Mutating a minibinder against a PhiE125 gp8 family phage protein

The target was a PhiE125 gp8 family phage protein from Hyphomicrobiales. Its binding site was formed mainly by helices and neighboring loops, and mixed hydrophobic residues with charged ones, many of them arginines.

Target sequence: MPAVLLTAPAAEPLGLADAKAYLRLEHDAEDDLVLALIASARDTVERLTRRVLVAQRWRLDAAAPADGVIALKPRPVRDVEEVRVRRPDGGLDAVDPADWRFDWAAERLTLLRPPPVGRIVEIDMACGYGAPEEIPESLRLALRRLVADGFERRSASDGPPADVAGLLAPYRELRL

Starting binder, 67 residues: SMSARERYKEILYIILSVFLKEDYGVDIDDAEELDAFDPDSVDLEGEDKEYFKEAFELVKEYLEENR

The two are predicted to dock like this:
Amino acid sequence: MPAVLLTAPAAEPLGLADAKAYLRLEHDAEDDLVLALIASARDTVERLTRRVLVAQRWRLDAAAPADGVIALKPRPVRDVEEVRVRRPDGGLDAVDPADWRFDWAAERLTLLRPPPVGRIVEIDMACGYGAPEEIPESLRLALRRLVADGFERRSASDGPPADVAGLLAPYRELRL
Amino acid sequence: SMSARERYKEILYIILSVFLKEDYGVDIDDAEELDAFDPDSVDLEGEDKEYFKEAFELVKEYLEENR
Repeated sequence: MPAVLLTAPAAEPLGLADAKAYLRLEHDAEDDLVLALIASARDTVERLTRRVLVAQRWRLDAAAPADGVIALKPRPVRDVEEVRVRRPDGGLDAVDPADWRFDWAAERLTLLRPPPVGRIVEIDMACGYGAPEEIPESLRLALRRLVADGFERRSASDGPPADVAGLLAPYRELRL
Repeated sequence: SMSARERYKEILYIILSVFLKEDYGVDIDDAEELDAFDPDSVDLEGEDKEYFKEAFELVKEYLEENR
């Protein structure tokens, strides 16, 4: 089921000033590096937790199942904003909110009057934990620690030891 | 000081604590729950699943080394 980003997050989950404070950096010479490390840390945490962190909006396109129950992604899903059913001619019919139910605990949408099986349902969702300070504290700590670890490695003259090959996993997404 | 490898394992431990608890109800500090969890059961595909399994093994090493 493809998901389409509708509204990008307004900020990274860890701000530049906060990262620099954690690193005890009092100058701007390393800002590009720190920004890259923040983005890498976000990607690592999101990939490993199956979550998007800062509030952002997504559209999920799902084929209608027989039971009308659609699992929502990306997680966490805070709210379902709108549901539309795609007609065969390509037009869209909005589904009355009374005809669907969002179970925030299960992160599922139930269509109370399901369309024909296989019909594409468009679901606009509010995703993520909220503002950066609303991200779970343990994940916020992980972000800061990933940035600090990456900063130490990229600043050190000798680089990481060969025996930490598994520890380079968070940096896989930093494609050259 | 703590080695780069140990720091990395600790970071992964923090991250996976959230994931396993929230998605599977597994407390990774509970040895019985952890031993019962099958890493192949995660709803991930391809490269992401292999990445998780590598992270999971590193976290198990960390817990063994720090119990």

All structures and binding outcomes here were computed from models of the target with the binder, and none was measured.

Step 1. The binder received tyrosine in place of Ile11, a first-helix residue that packed against the target's Arg145 and Leu146. Judged against the starting design, the mutation conferred greatly diminished predicted binding, and it was dropped. No reliable pose emerged, so the cause was uncertain, but the large aromatic ring may not have fitted where isoleucine did.

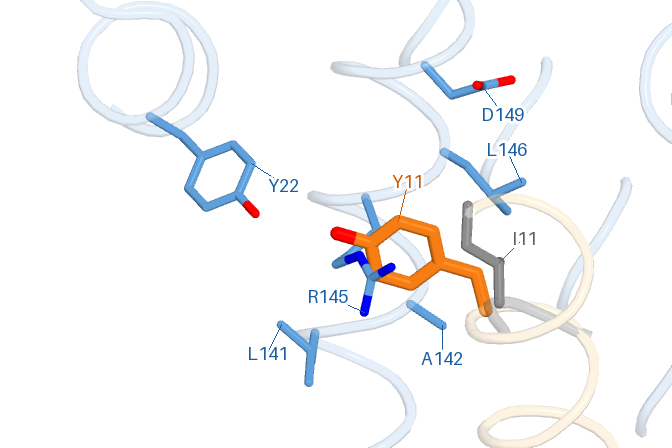
Tyrosine in place of Ile11, overlaid on the earlier pose near the target's Arg145 and Leu146, with the old side chain gray, the new one orange and target residues blue. Each close-up shows one of several predicted models, with close polar atoms joined by dashes; the text goes by what most predictions agree on, which may be fewer bonds.

Step 2. Leucine went in place of Ile14, which rested on the target's Ser138 from the same binder helix. Predicted binding went up sharply, making this the best design so far. Leu14 packed against the target's Ser138, Leu141 and Ala142 and formed a backbone hydrogen bond with Ser138. Leucine branches farther from the backbone than isoleucine, which probably let it reach more of this hydrophobic patch.

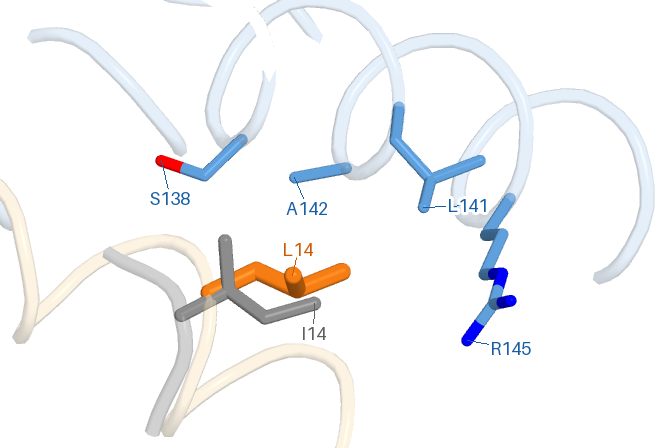
Leucine in place of Ile14, beside the target's Ser138, Leu141 and Ala142.

Step 3. The first helix took phenylalanine in place of Ala4 and methionine in place of Glu22. Ala4 grazed the target's Pro161, while Glu22 formed a salt bridge with its Arg51 and a hydrogen bond with its Tyr129. The mutations severely compromised predicted affinity and were discarded. Phe4 packed broadly around the target's Pro160 and Pro161, but Met22 made neither polar bond, and the binder's Tyr8 lost its hydrogen bonds. The lost bonds may have outweighed the added packing, though neither mutation was tested alone.

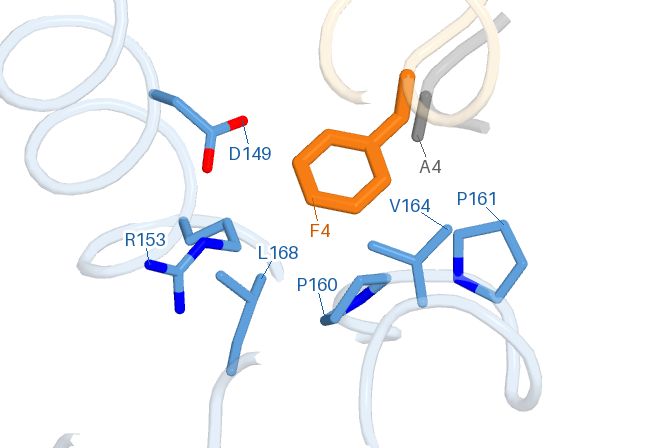
Phenylalanine in place of Ala4, with the target's Asp149, Arg153, Pro160, Pro161 and Val164.

Step 4. Glutamine in place of Ala4 came with phenylalanine in place of Tyr8. Ala4 made little contact, whereas Tyr8 hydrogen-bonded to the target's Asp149 and Arg153 and packed against Pro160, Pro161, Val164 and Leu168. Predicted affinity stayed about the same, and the pair was not kept. Phe8, lacking the hydroxyl, lay against the target's Val164, Leu167 and Leu168, and Gln4 reached Arg153. These new contacts may have offset the missing hydrogen bonds.

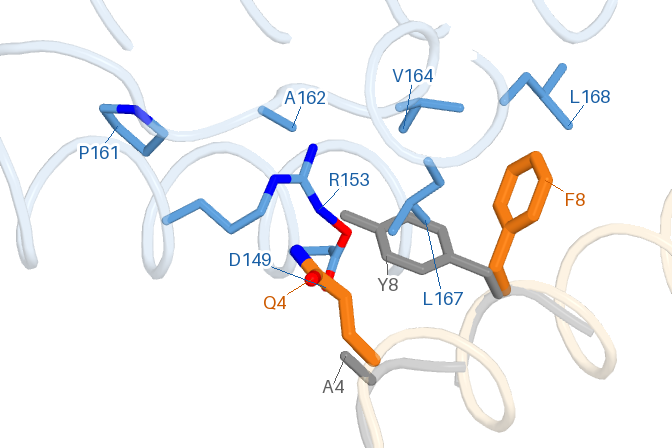
Phenylalanine in place of Tyr8 and glutamine in place of Ala4, near the target's Asp149, Arg153, Val164 and Leu167.

Step 5. A binder loop received phenylalanine in place of Leu44, which packed against the target's Arg50. Relative to the best design so far, this conferred no appreciable change in modeled binding and was set aside. Phe44 leaned on the same arginine, which apparently suited either hydrophobic side chain.

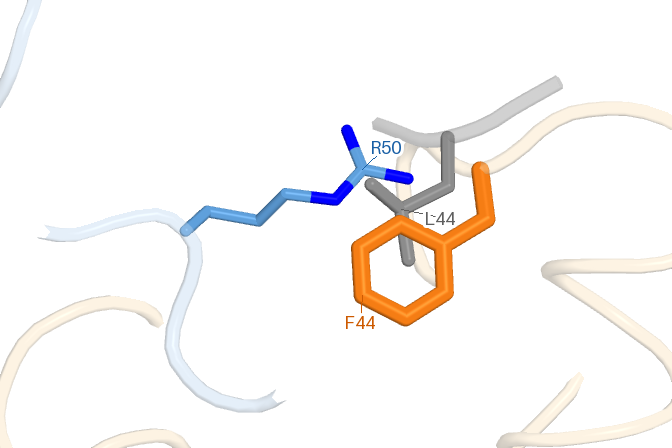
Phenylalanine in place of Leu44, next to the target's Arg50.

Step 6. The first helix took lysine in place of Glu10, glutamate in place of Leu14 and valine in place of Leu16. Glu10 paired with the target's Arg145, Leu14 covered the patch at Leu141 and Ala142, and Leu16 only brushed Leu48. Predicted binding went down steeply, and all three were dropped. No trustworthy pose was found. Plausibly lysine repelled Arg145 and glutamate was ill suited to the hydrophobic patch, but their effects could not be separated.

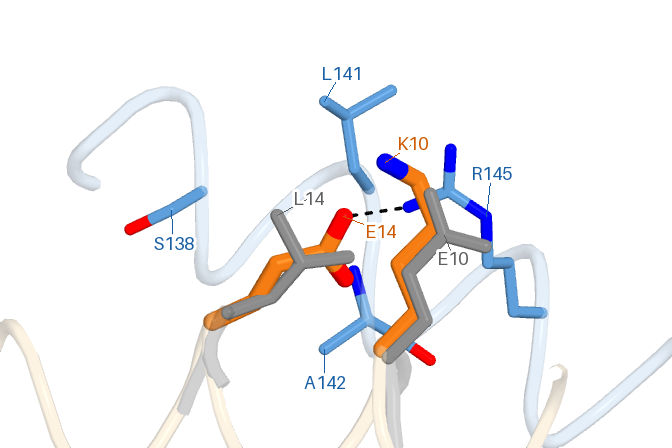
Glutamate in place of Leu14 and lysine in place of Glu10, near the target's Ser138, Leu141, Ala142 and Arg145.

Step 7. The binder's third helix received leucine in place of Tyr51, which lay against the target's Leu167. The mutation spared predicted affinity without improving it, and was not adopted. Leu51 kept the contact, suggesting that hydrophobic packing here did not require a ring.

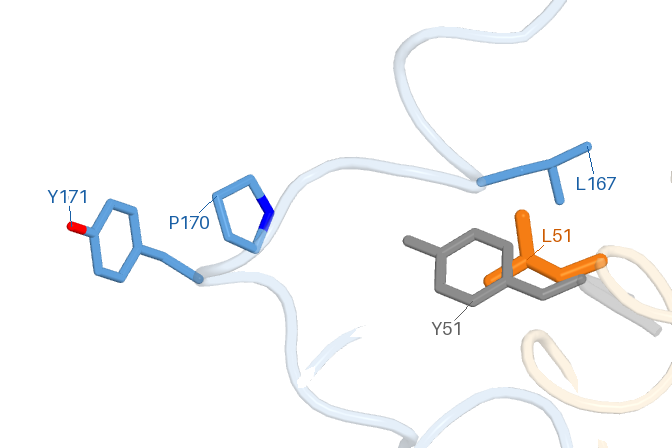
Leucine in place of Tyr51, with the target's Leu167, Pro170 and Tyr171.

Step 8. This step combined lysine in place of Arg7, glutamate in place of Asp23 and phenylalanine in place of Leu44. In the binder's first helix, Arg7 formed a salt bridge with the target's Asp149, and Asp23 with its Arg51 and Arg75. Leu44, in the loop, touched the target's Arg50. Affinity was predicted to increase, and all three were carried forward. Lys7 paired with the target's Glu152, and Phe44 stayed on Arg50. Glu23 kept both bridges and added packing on Arg51, despite nearing the like-charged Glu107. Since Phe44 alone had been neutral, the charged pair may have contributed more.

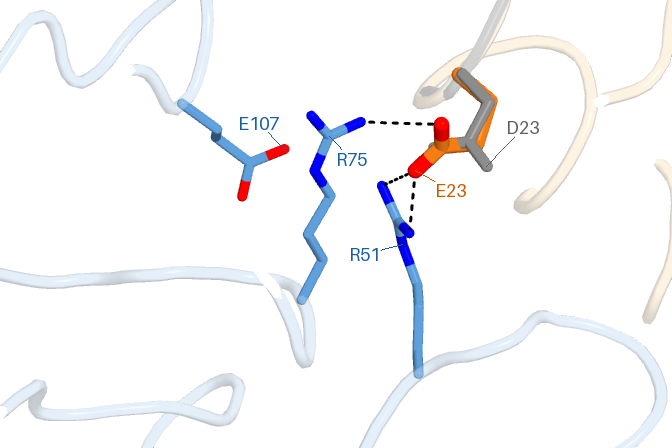
Glutamate in place of Asp23, among the target's Arg51, Arg75 and Glu107.

Step 9. Proline in place of Val18 came with leucine in place of Tyr51. Val18, in the binder's first helix, touched the target's Pro136 and Leu139, and Tyr51 touched Leu167. Against the best design so far, the pair conferred improved predicted binding and was kept. Pro18 retained only the Leu139 contact, Leu51 packed on the target's Arg47 and Leu167, and the binder's Lys7 gained a bridge to Asp149. Proline usually strains a helix and Leu51 had earlier been neutral, so the gain had no obvious single source. A subtle reseating of the binder was one possibility.

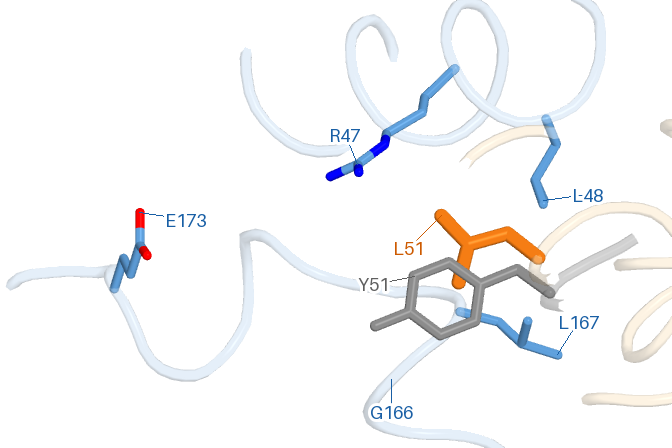
Leucine in place of Tyr51, between the target's Arg47, Leu48 and Leu167.

Step 10. Leucine went in place of Arg5, which formed a salt bridge from the start of the binder's first helix to the target's Asp163. Computed binding went down, and arginine stayed. Leu5 found the target's Tyr171, but the bridge was gone and the binder's Tyr8 slipped off Pro160, Pro161 and Val164. The charge pair had probably helped hold this end of the helix in position.

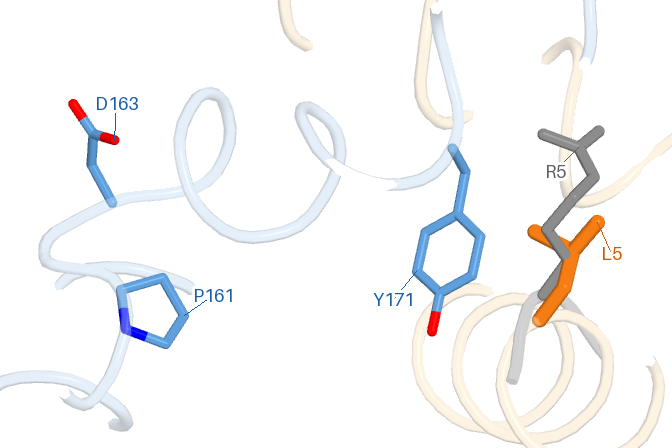
Leucine in place of Arg5, with the target's Pro161, Asp163 and Tyr171.

Step 11. The binder took phenylalanine in place of Glu22 and leucine in place of Phe52. Glu22 bonded to the target's Arg51 and Tyr129, while Phe52, in the third helix, scarcely reached Leu48. The mutations badly compromised predicted affinity and were rejected. Leu52 remained marginal, and Phe22 merely grazed the target's Pro136. As in step 3, losing the glutamate's polar bonds was a likely cause, though it was not isolated.

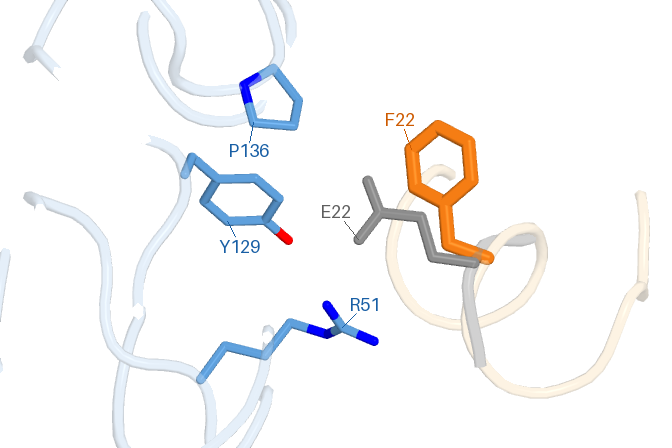
Phenylalanine in place of Glu22, near the target's Arg51, Tyr129 and Pro136.

Step 12. Aspartate went in place of Phe19, a first-helix residue packed against the target's Thr49 and Arg51. Affinity was expected to decrease greatly, so phenylalanine stayed. Asp19 still touched Thr49 and even formed a salt bridge with Arg51, but the binder's Lys7 and Tyr8 both lost hold of Asp149. A small charged group was apparently a poor substitute for the ring's broad nonpolar surface.

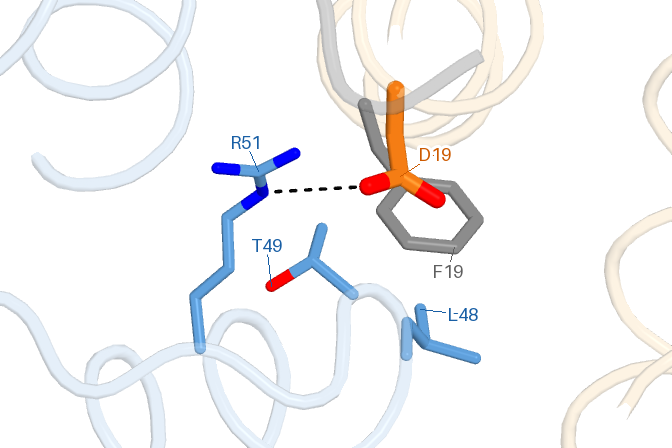
Aspartate in place of Phe19, with the target's Leu48, Thr49 and Arg51.

Step 13. The binder received only phenylalanine in place of Tyr8, which hydrogen-bonded to the target's Asp149 and packed around Pro160, Pro161 and Val164. Compared with the best design so far, this conferred diminished predicted binding and was dropped. Phe8 settled on the target's Val164, Leu167 and Leu168, and both its own bond and that of the binder's Lys7 to Asp149 vanished. The hydroxyl seemed useful here, while in step 4 Gln4 or the different surrounding sequence may have masked its loss.

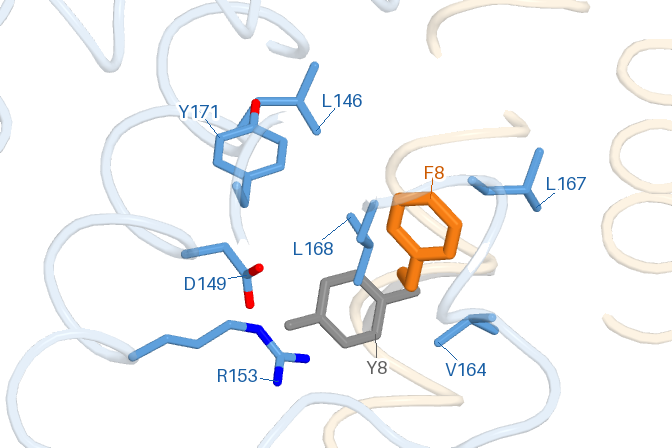
Phenylalanine in place of Tyr8, among the target's Asp149, Val164, Leu167 and Leu168.

Step 14. Leucine in place of Glu10 came with tyrosine in place of Leu51. The binder's Glu10 paired with the target's Arg145, and its Leu51 packed on Arg47 and Leu167. Modeled binding fell sharply, and neither was retained. Tyr51 added packing on the target's Leu48 and a hydrogen bond to the Leu167 backbone, whereas Leu10 hardly met Arg145. The lost salt bridge was the likelier cause, although tyrosine might also have undone part of the gain in step 9.

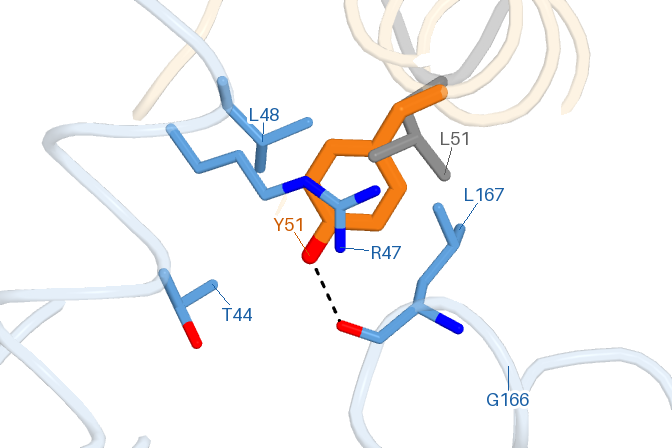
Tyrosine in place of Leu51, beside the target's Arg47, Leu48 and Leu167.

Step 15. The first helix took tyrosine in place of Glu10 and arginine in place of Ile11. Both original residues engaged the target's Arg145, and Ile11 also packed on Leu146. The mutations heavily compromised predicted affinity and were discarded. The binder shifted, leaving Tyr10 with little contact. Arg11 bridged to the target's Asp149 but sat near the positive Arg153, and the binder's Arg5, Lys7 and Tyr8 lost polar bonds. The new charge pair probably could not repay that disruption.

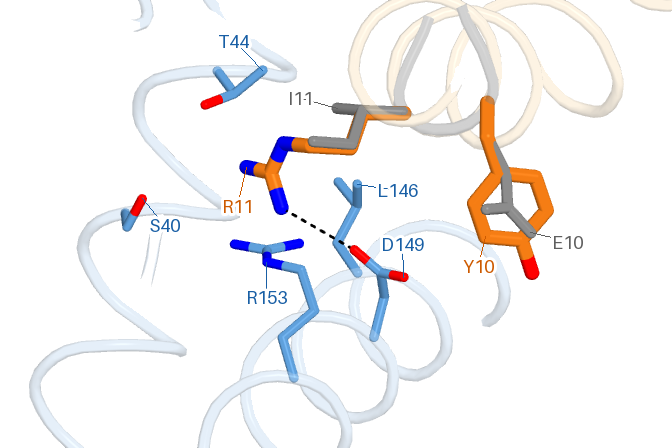
Arginine in place of Ile11 and tyrosine in place of Glu10, with the old binder overlaid on the new pose near the target's Leu146, Asp149 and Arg153.

Step 16. This step combined glutamate in place of Leu14, aspartate in place of Glu23 and isoleucine in place of Ala55. Leu14 packed on the target's Ser138, Leu141 and Ala142, Glu23 bridged to Arg51 and Arg75, and Ala55, in the binder's third helix, skimmed Leu48 and Leu167. Affinity was predicted to decrease greatly, and the set was dropped. Modeling gave no dependable pose. Glu14, shared with step 6, was the main suspect, since burying a charge against nonpolar residues is costly.

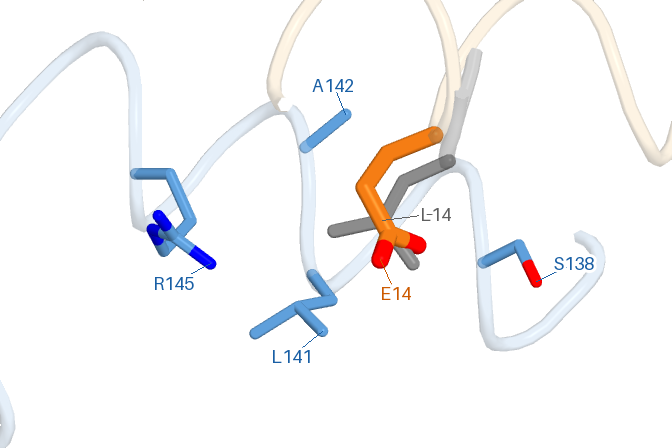
Glutamate in place of Leu14, near the target's Ser138, Leu141 and Ala142.

Step 17. The third helix took tyrosine in place of Leu51, arginine in place of Phe52 and isoleucine in place of Ala55. Leu51 packed on the target's Arg47 and Leu167, while the other two only skirted Leu48. Judged against the best design so far, the mutations conferred much weaker predicted binding and were rejected. Tyr51 bonded to the target's Leu167 backbone and touched Leu174, Arg52 and Ile55 made little contact, and the binder's Phe19, Asp43 and Phe44 each lost an interaction. The binder's own packing may have suffered, but the contacts did not settle the cause.

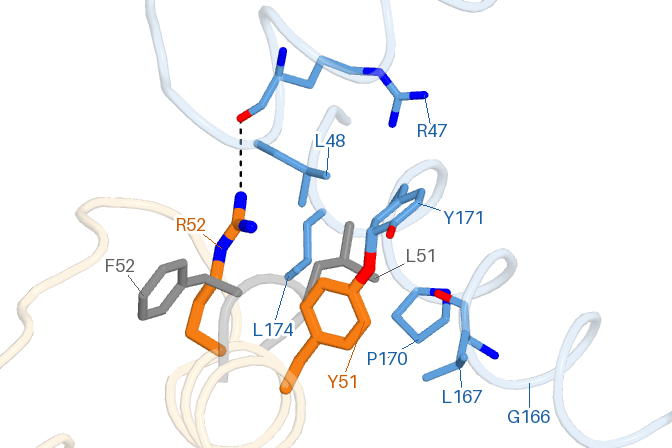
Tyrosine in place of Leu51 and arginine in place of Phe52, with the target's Arg47, Leu48, Leu167 and Leu174.

The best design overall was the one from step 9, carrying Lys7, Leu14, Pro18, Glu23, Phe44 and Leu51. It had a confidently modeled interface and was predicted to bind far better than the starting binder.

Final sequence: SMSAREKYKEILYLILSPFLKEEYGVDIDDAEELDAFDPDSVDFEGEDKELFKEAFELVKEYLEENR

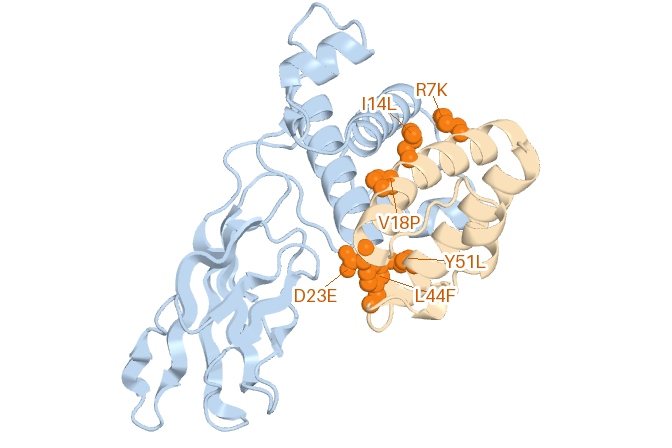
The whole final complex, with the target pale blue, the binder pale orange and side chains that differed from the start as orange spheres.

The predictions favored a binder whose first helix laid hydrophobic side chains along the target. Leu14, against the target's Leu141 and Ala142, gave the clearest single gain. Beside it, Ile11 covered Leu146 and Phe19 covered Thr49 and Arg51, while the unmutated Ile15 reached Val45 and Leu48. Tyr8 supplied both packing and a hydrogen bond to the target's Asp149. Outside that helix, binder position 44 accepted leucine or phenylalanine, and position 51 accepted leucine or, at least before Pro18 arrived, tyrosine.

Around this core, the models favored complementary charges: binder Arg5 facing the target's Asp163, a basic residue at 7 near Asp149, Glu10 facing Arg145, and acids at 22 and 23 facing the Arg51 and Arg75 region. They argued against a large ring at binder position 11, charges at 11, 14 or 19, and trading salt bridges at 5, 10 or 22 for hydrophobic contact. Of these, the evidence for positions 10 and 22, and for charges at 11 and 14, came only from combined mutations and was less certain.